Client: How does a nanobody grip a protein whose surface mixes charged, polar and greasy side chains? The target is the archaeal large ribosomal subunit protein eL31.

Target: MERVYVIPLRDVKRVPRTIRSPKAIRIVREFMQRHMKSDDIVIDSAVNEKIWERGIQKVPPKIKVKATKEEDGSVLVTLVE

Starting nanobody: QVKLQESGGGLVQPGGSLRLSCASSVPVSSLEATGWYRQAPGKQRELVAGIMSGGNTYYADSVKGRFTISRDDAKNTVFLQMNSLTTEDTAVYYCNAILYSSRQFYTYWGQGTQVTVSS

Computed backbone of the complex, before any changes:
Amino acid sequence: MERVYVIPLRDVKRVPRTIRSPKAIRIVREFMQRHMKSDDIVIDSAVNEKIWERGIQKVPPKIKVKATKEEDGSVLVTLVE
Amino acid sequence: QVKLQESGGGLVQPGGSLRLSCASSVPVSSLEATGWYRQAPGKQRELVAGIMSGGNTYYADSVKGRFTISRDDAKNTVFLQMNSLTTEDTAVYYCNAILYSSRQFYTYWGQGTQVTVSS
Repeated sequence: MERVYVIPLRDVKRVPRTIRSPKAIRIVREFMQRHMKSDDIVIDSAVNEKIWERGIQKVPPKIKVKATKEEDGSVLVTLVE
Repeated sequence: QVKLQESGGGLVQPGGSLRLSCASSVPVSSLEATGWYRQAPGKQRELVAGIMSGGNTYYADSVKGRFTISRDDAKNTVFLQMNSLTTEDTAVYYCNAILYSSRQFYTYWGQGTQVTVSS
């Protein structure tokens, strides 16, 4: 099963810069856990790199990802753009 | 509450290698993220490399292909292997850890270890 999501990341602006990228990754993970009903979320390196693209200074305001639920119930999260 | 201790800094010739270690007083597996920052004289502290709890890594463009971050959960230690060093890598290197607990993020820093690349 595959689904595409656009995940807003603007809440990272509420934390210090050194925490913004880790917070963005947690937002993506928790979003996937809720929407794909799985605790086993595997975030592909491309998603991580997109969030860290400019270091920790600028997290994009949203990110477009594809969520693929595997046979074992894990969810692989890959970058669409 | 989280204590971080860096080691492995020193003086090295251009082209040389160093391995930095950061020992944590808590399991590194319990940390949301760990990483290395550096600060050269007169410059702002910059993120060099990071590793997330899930294993994803990040590298600054200036160090990609030369530096490798890793962690050893059994030893509660994060490492930075630095190869092909140049004088531009001279800086104080700081270990950083981010804990997510009770719905809040906490940031911890080590004291720093000096790396000097010079002939």

Consultant: It has to cover nonpolar surface without stranding polar groups or crowding like charges. Every structure and every verdict on binding here is computed, not measured. Numbering runs sequentially along each chain, with no antibody scheme. Each trial is compared with the parent sequence, the best design up to that point.

Client: The starting design has no reliable pose, so its residues have no known contacts. Do the binder mutations E32D in CDR1 and M52F in CDR2 make association less stable?

Consultant: Yes, it is predicted to become less stable. The variant, with a shorter acid and a new ring, has no dependable pose either, so contacts cannot explain why.

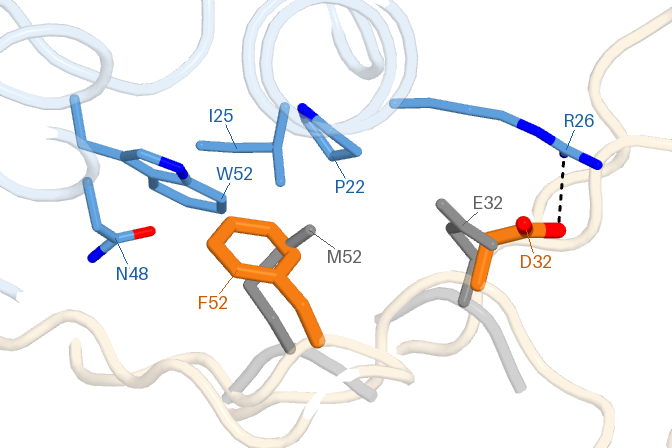
E32D and M52F near target Pro22, Arg26 and Trp52, with old side chains gray, new ones orange and target residues blue. The close-ups each come from a single predicted structure, whose polar contacts are dashed; only those that persist from model to model count as bonds in the text.

Client: What affinity change is expected for E32N with Y100Q in CDR3?

Consultant: A decrease. Amides replace a charge and a ring, but the placement stays uncertain and neither mutation can be singled out.

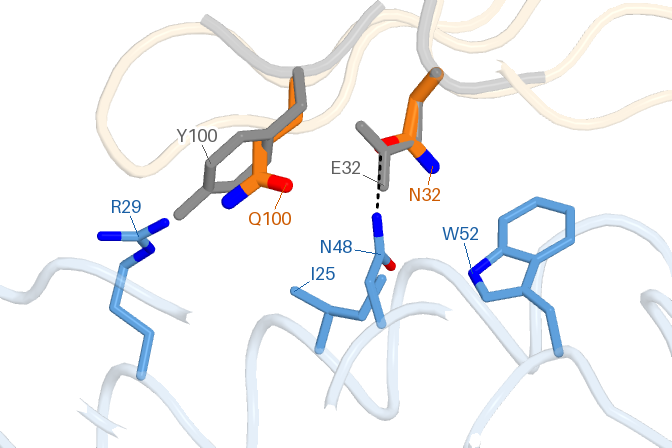
E32N and Y100Q near target Ile25, Arg29 and Trp52, with the old binder laid onto the new pose.

Client: What do you predict for target engagement with E32Q plus T107F in CDR3?

Consultant: Probably weaker engagement. The pair removes a charge and adds a ring, and no trustworthy interface emerges to interpret.

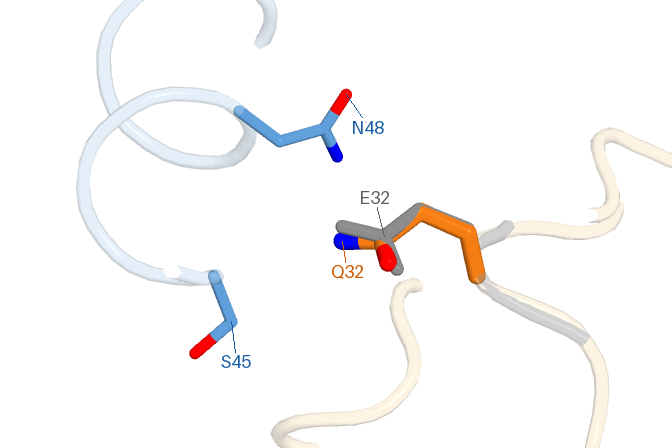
E32Q near target Ser45 and Asn48, with the old binder laid onto the new pose.

Client: Does F105L, alone in CDR3, outperform the parent sequence?

Consultant: No, it is predicted to underperform. Leucine stays hydrophobic, so the ring's size or shape may matter, though there is no firm pose to check.

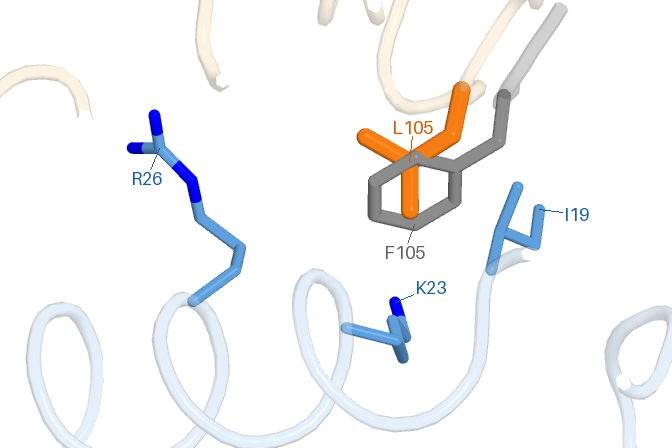
F105L near target Ile19, Lys23 and Arg26.

Client: Does pairing E32I with M52F destabilize association?

Consultant: Yes, in the prediction. Both positions become more hydrophobic, yet the binder remains unplaced and the cause is unclear.

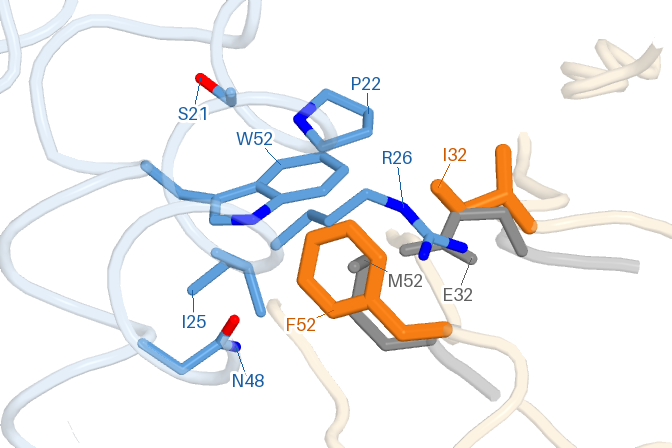
E32I and M52F near target Pro22, Ile25, Arg26 and Trp52.

Client: Binder Thr107 likewise has no established partner. What affinity change is expected for T107E?

Consultant: A large increase, and the model now settles on a pose. Glu107 hydrogen-bonds to target Thr18 and rests against Ile19, both in a loop. Its longer reach and accepting carboxylate plausibly anchor CDR3 there. T107E is carried forward.

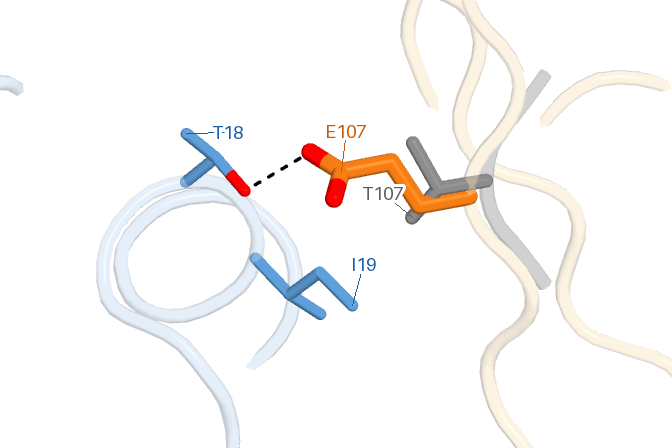
T107E with target Thr18 and Ile19.

Client: In this new parent sequence, binder Asn56 in CDR2 touches target Asn48, and Phe105 lies against target Ile19, Lys23 and Arg26. What follows from N56I with F105L?

Consultant: Probably much weaker engagement, with no credible pose. Leucine may cover the long lysine and arginine side chains less well than a ring. That fits the earlier result for F105L alone, though N56I could contribute.

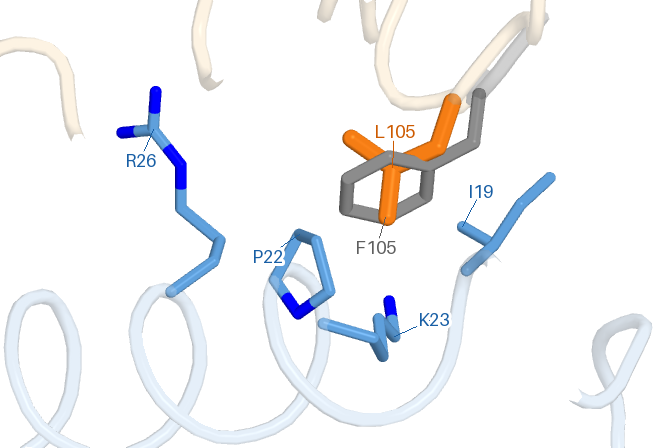
F105L with target Ile19, Pro22, Lys23 and Arg26.

Client: Binder Met52 nestles among target Pro22, Ile25 and Trp52, while binder Thr57 makes a backbone hydrogen bond to target Asn48. Does M52F with T57Y beat the parent sequence?

Consultant: No, it is predicted to fall far short, and the pose dissolves. Flexible methionine may fit where a rigid ring cannot. Every variant with M52F has fared worse, but each carries a second mutation.

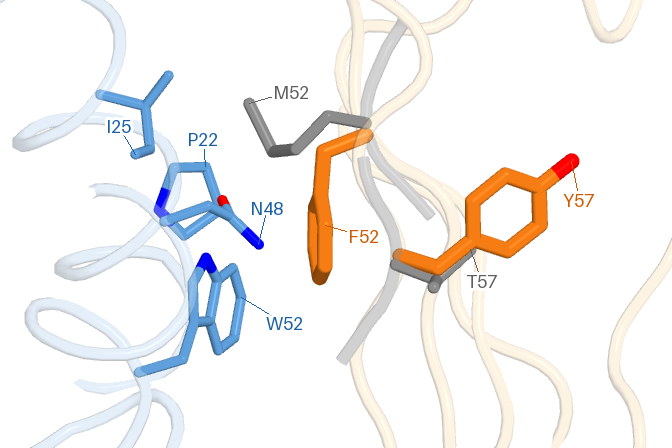
M52F and T57Y with target Pro22, Ile25, Asn48 and Trp52.

Client: Binder Glu32 forms a salt bridge with target Arg26, and Tyr58 in CDR2 leans on target Trp52. Do E32V and Y58K make association less stable?

Consultant: Yes, far less stable in the model, which no longer places the binder reliably. Valine cannot pair with a charge and lysine offers no aromatic face, so either loss could be responsible.

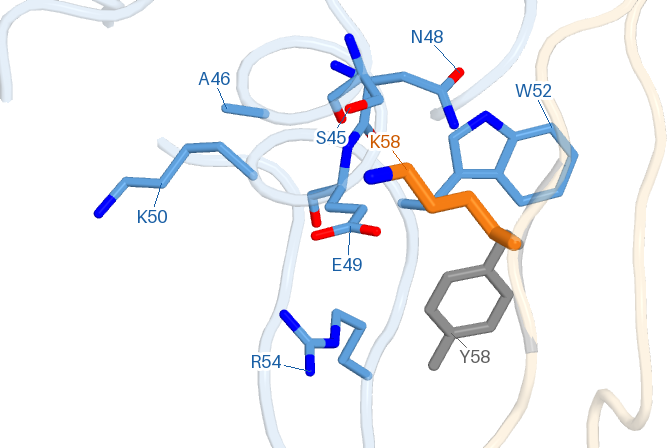
Y58K near target Asn48, Glu49 and Trp52, with the variant laid onto the earlier design's pose.

Client: Binder Phe105 spans target Ile19, Lys23 and Arg26. What affinity change is expected for F105E?

Consultant: A large decrease, with no stable placement. An acid looks attractive beside two basic residues, but their side chains are largely hydrocarbon. This spot apparently needs broad nonpolar cover more than an opposite charge.

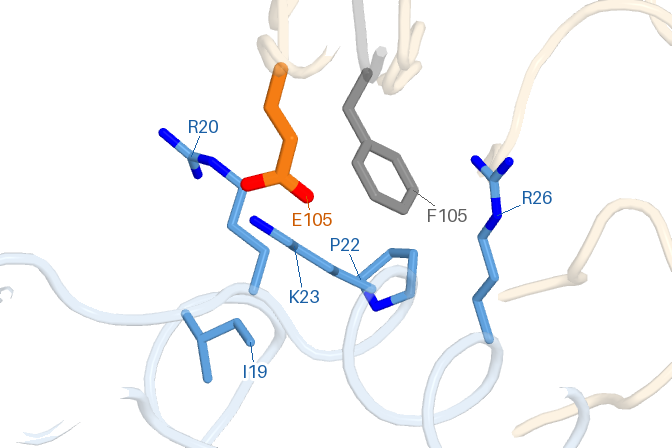
F105E with target Ile19, Lys23 and Arg26.

Client: Binder Ile98 in CDR3 contacts target Ile19 and Pro22, sharing Ile19 with binder Phe105. What is your prediction for I98T with F105I?

Consultant: Probably much weaker engagement, and the pose becomes unreliable. Both side chains shrink and one turns polar, which likely leaves target Ile19 poorly covered.

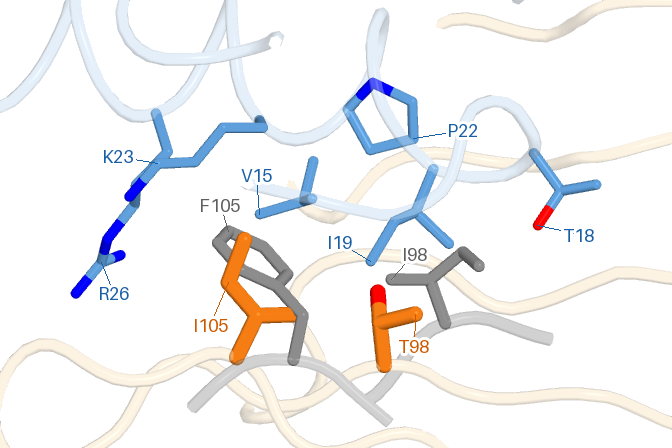
I98T and F105I with target Ile19, Pro22, Lys23 and Arg26.

Client: Binder Tyr100 lies against target Arg26. Is it fair to say Y100D outperforms the parent sequence?

Consultant: No, it is predicted to do far worse, without a convincing pose. A ring can lie along an arginine, and a short carboxylate apparently cannot substitute despite its complementary charge.

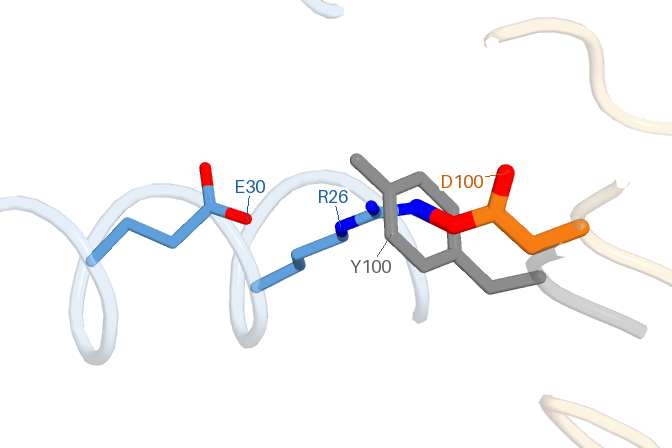
Y100D with target Arg26 and Glu30.

Client: Binder Tyr58 meets target Trp52, and Tyr100 meets target Arg26. Do Y58F and Y100L weaken association?

Consultant: Yes, the predicted loss is large and the placement is uncertain. Y58F removes only a hydroxyl while Y100L removes an aromatic ring, so I suspect the latter, but the pair does not separate them.

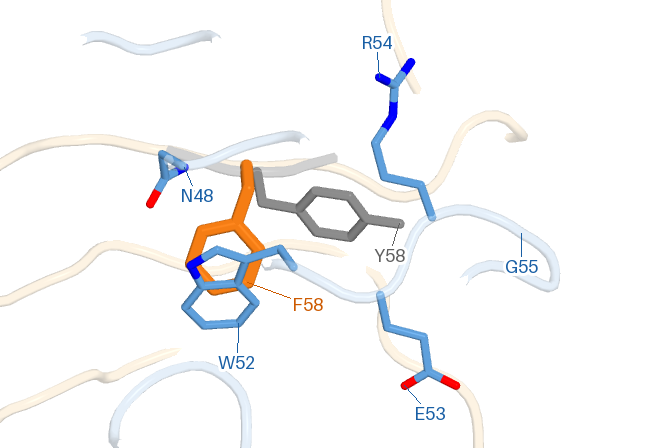
Y58F near target Asn48, Trp52 and Gly55, with the variant laid onto the earlier design's pose.

Client: What affinity change is expected for I98L with Y100G, where the old residues touch target Ile19 and Pro22, and target Arg26, respectively?

Consultant: A large decrease, again with no dependable pose. Glycine strips the ring from target Arg26 and may loosen CDR3. Leucine's different branching could also matter.

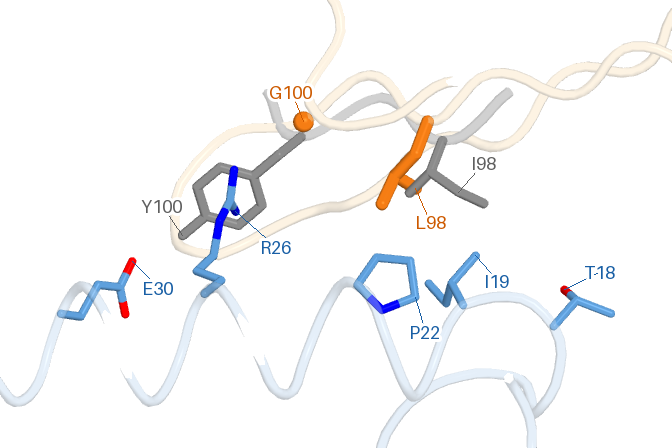
I98L and Y100G with target Ile19, Pro22 and Arg26.

Client: Binder Ser101 in CDR3 has no lasting target contact, while Phe105 covers target Ile19, Lys23 and Arg26. What do you predict for S101A with F105W?

Consultant: Probably stronger engagement. Trp105 keeps those three partners and adds target Val15 and Pro22, while binder Glu107 now also presses against target Thr18. Ala101 still makes no steady contact, so the broader indole is the likelier cause, though it is not isolated. Both mutations are carried forward.

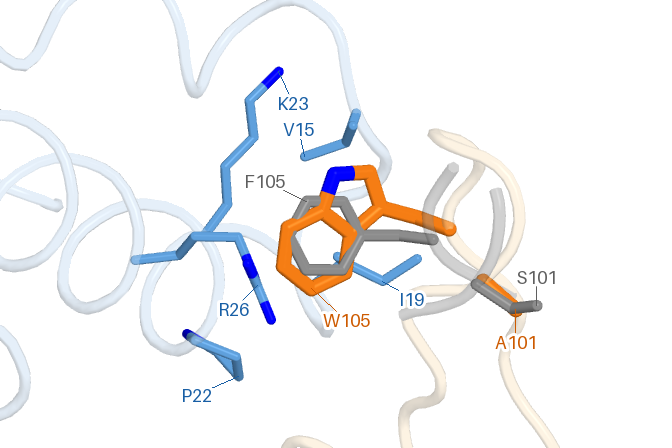
S101A and F105W with target Val15, Ile19, Pro22, Lys23 and Arg26.

Client: Binder Ala33 in CDR1 touches target Pro22. Binder Asn56 touches target Asn48 and hydrogen-bonds to the backbone of target Ile43. Does A33M with N56F outperform the parent sequence?

Consultant: Yes, it is predicted to. Met33 reaches target Pro22, Trp52 and Ile56, and Phe56 lies along target Asn48, Glu49 and Trp52. Binder Leu47 gains contact with target Ile56, and Tyr58 with target Gly55. The hydrogen bonds from binder positions 56 and 57 go, as does Glu107's packing on target Thr18. Enclosing target Trp52 seems to outweigh those losses, and both mutations are kept.

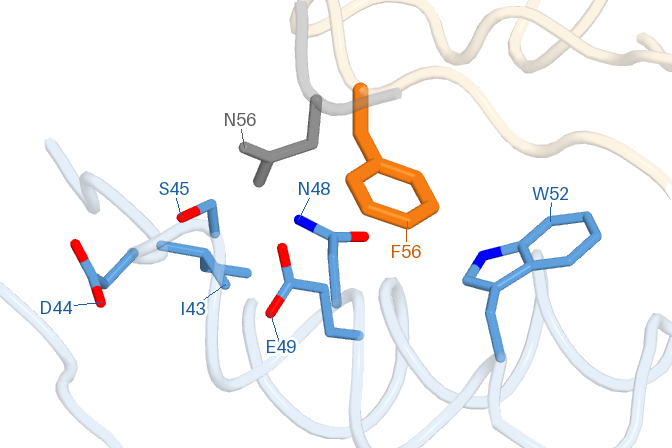
N56F with target Ile43, Asn48, Glu49 and Trp52.

Client: Binder Phe56 now covers target Asn48, Glu49 and Trp52, and Tyr100 still meets target Arg26. Do F56L and Y100F make association less stable?

Consultant: No, predicted stability is about the same. Phe100 stays on target Arg26, suggesting the hydroxyl is dispensable. Leu56 touches target Ile43 and Asn48 instead, and binder Thr57 regains its backbone hydrogen bond. Meanwhile binder Met33 loses target Ile56, and binder Met52 and Trp105 lose target Pro22. These shifts may cancel, and the parent sequence stays.

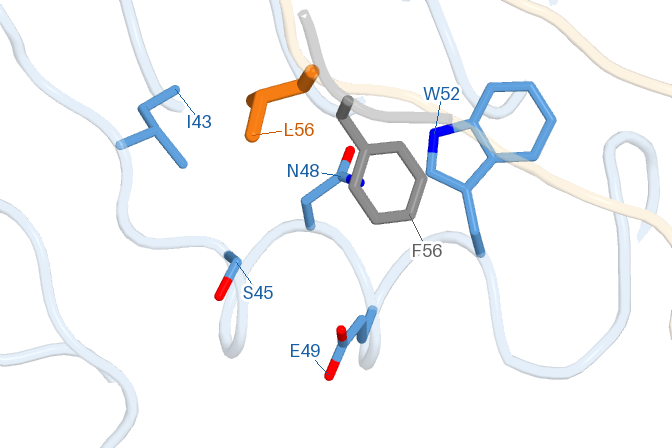
F56L with target Ile43, Asn48, Glu49 and Trp52.

Client: Starting from those same contacts of binder Phe56 and Tyr100, what affinity change is expected for F56Y with Y100R?

Consultant: A large decrease. Tyr56 keeps all three of phenylalanine's partners, but Arg100 sits against target Arg26, bringing two positive charges together. Repulsion and the lost ring are the likely explanation, although a cost from the added hydroxyl cannot be excluded.

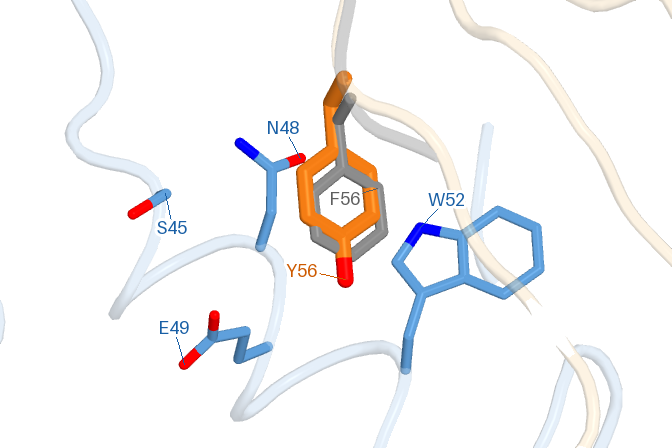
F56Y with target Asn48, Glu49 and Trp52.

Client: Which design comes out best overall?

Consultant: The one carrying A33M, N56F, S101A, F105W and T107E. It has a confidently modelled interface and is predicted to bind far better than the start.

Final nanobody: QVKLQESGGGLVQPGGSLRLSCASSVPVSSLEMTGWYRQAPGKQRELVAGIMSGGFTYYADSVKGRFTISRDDAKNTVFLQMNSLTTEDTAVYYCNAILYASRQWYEYWGQGTQVTVSS

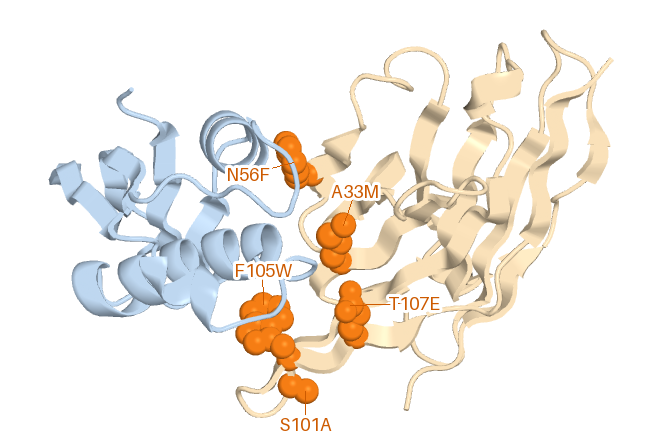
The whole final complex, with the target pale blue, the binder pale orange and side chains that differ from the start as orange spheres.

Client: So what does this target want from a binder?

Consultant: The predictions favor broad nonpolar cover held by a few polar contacts. At binder position 107 they favor glutamate, hydrogen-bonding to target Thr18, with framework Tyr37 alongside. Position 105 wants a large aromatic, ideally tryptophan, across target Val15, Ile19, Pro22, Lys23 and Arg26, with binder Ile98 helping to cover Ile19. Target Arg26 is best met by a ring at binder position 100 and a salt bridge from Glu32.

Around target Trp52, they favor a hydrophobic collar of binder Met33, framework Leu47, Met52, Phe56 and Tyr58, with leucine apparently tolerable at 56. They argue against smaller side chains at 105, a positive charge facing target Arg26, and trading either CDR3 ring for an acid. Replacing binder Glu32, Met52, Tyr58 or Ile98 also looks unpromising, though that evidence comes only from paired mutations.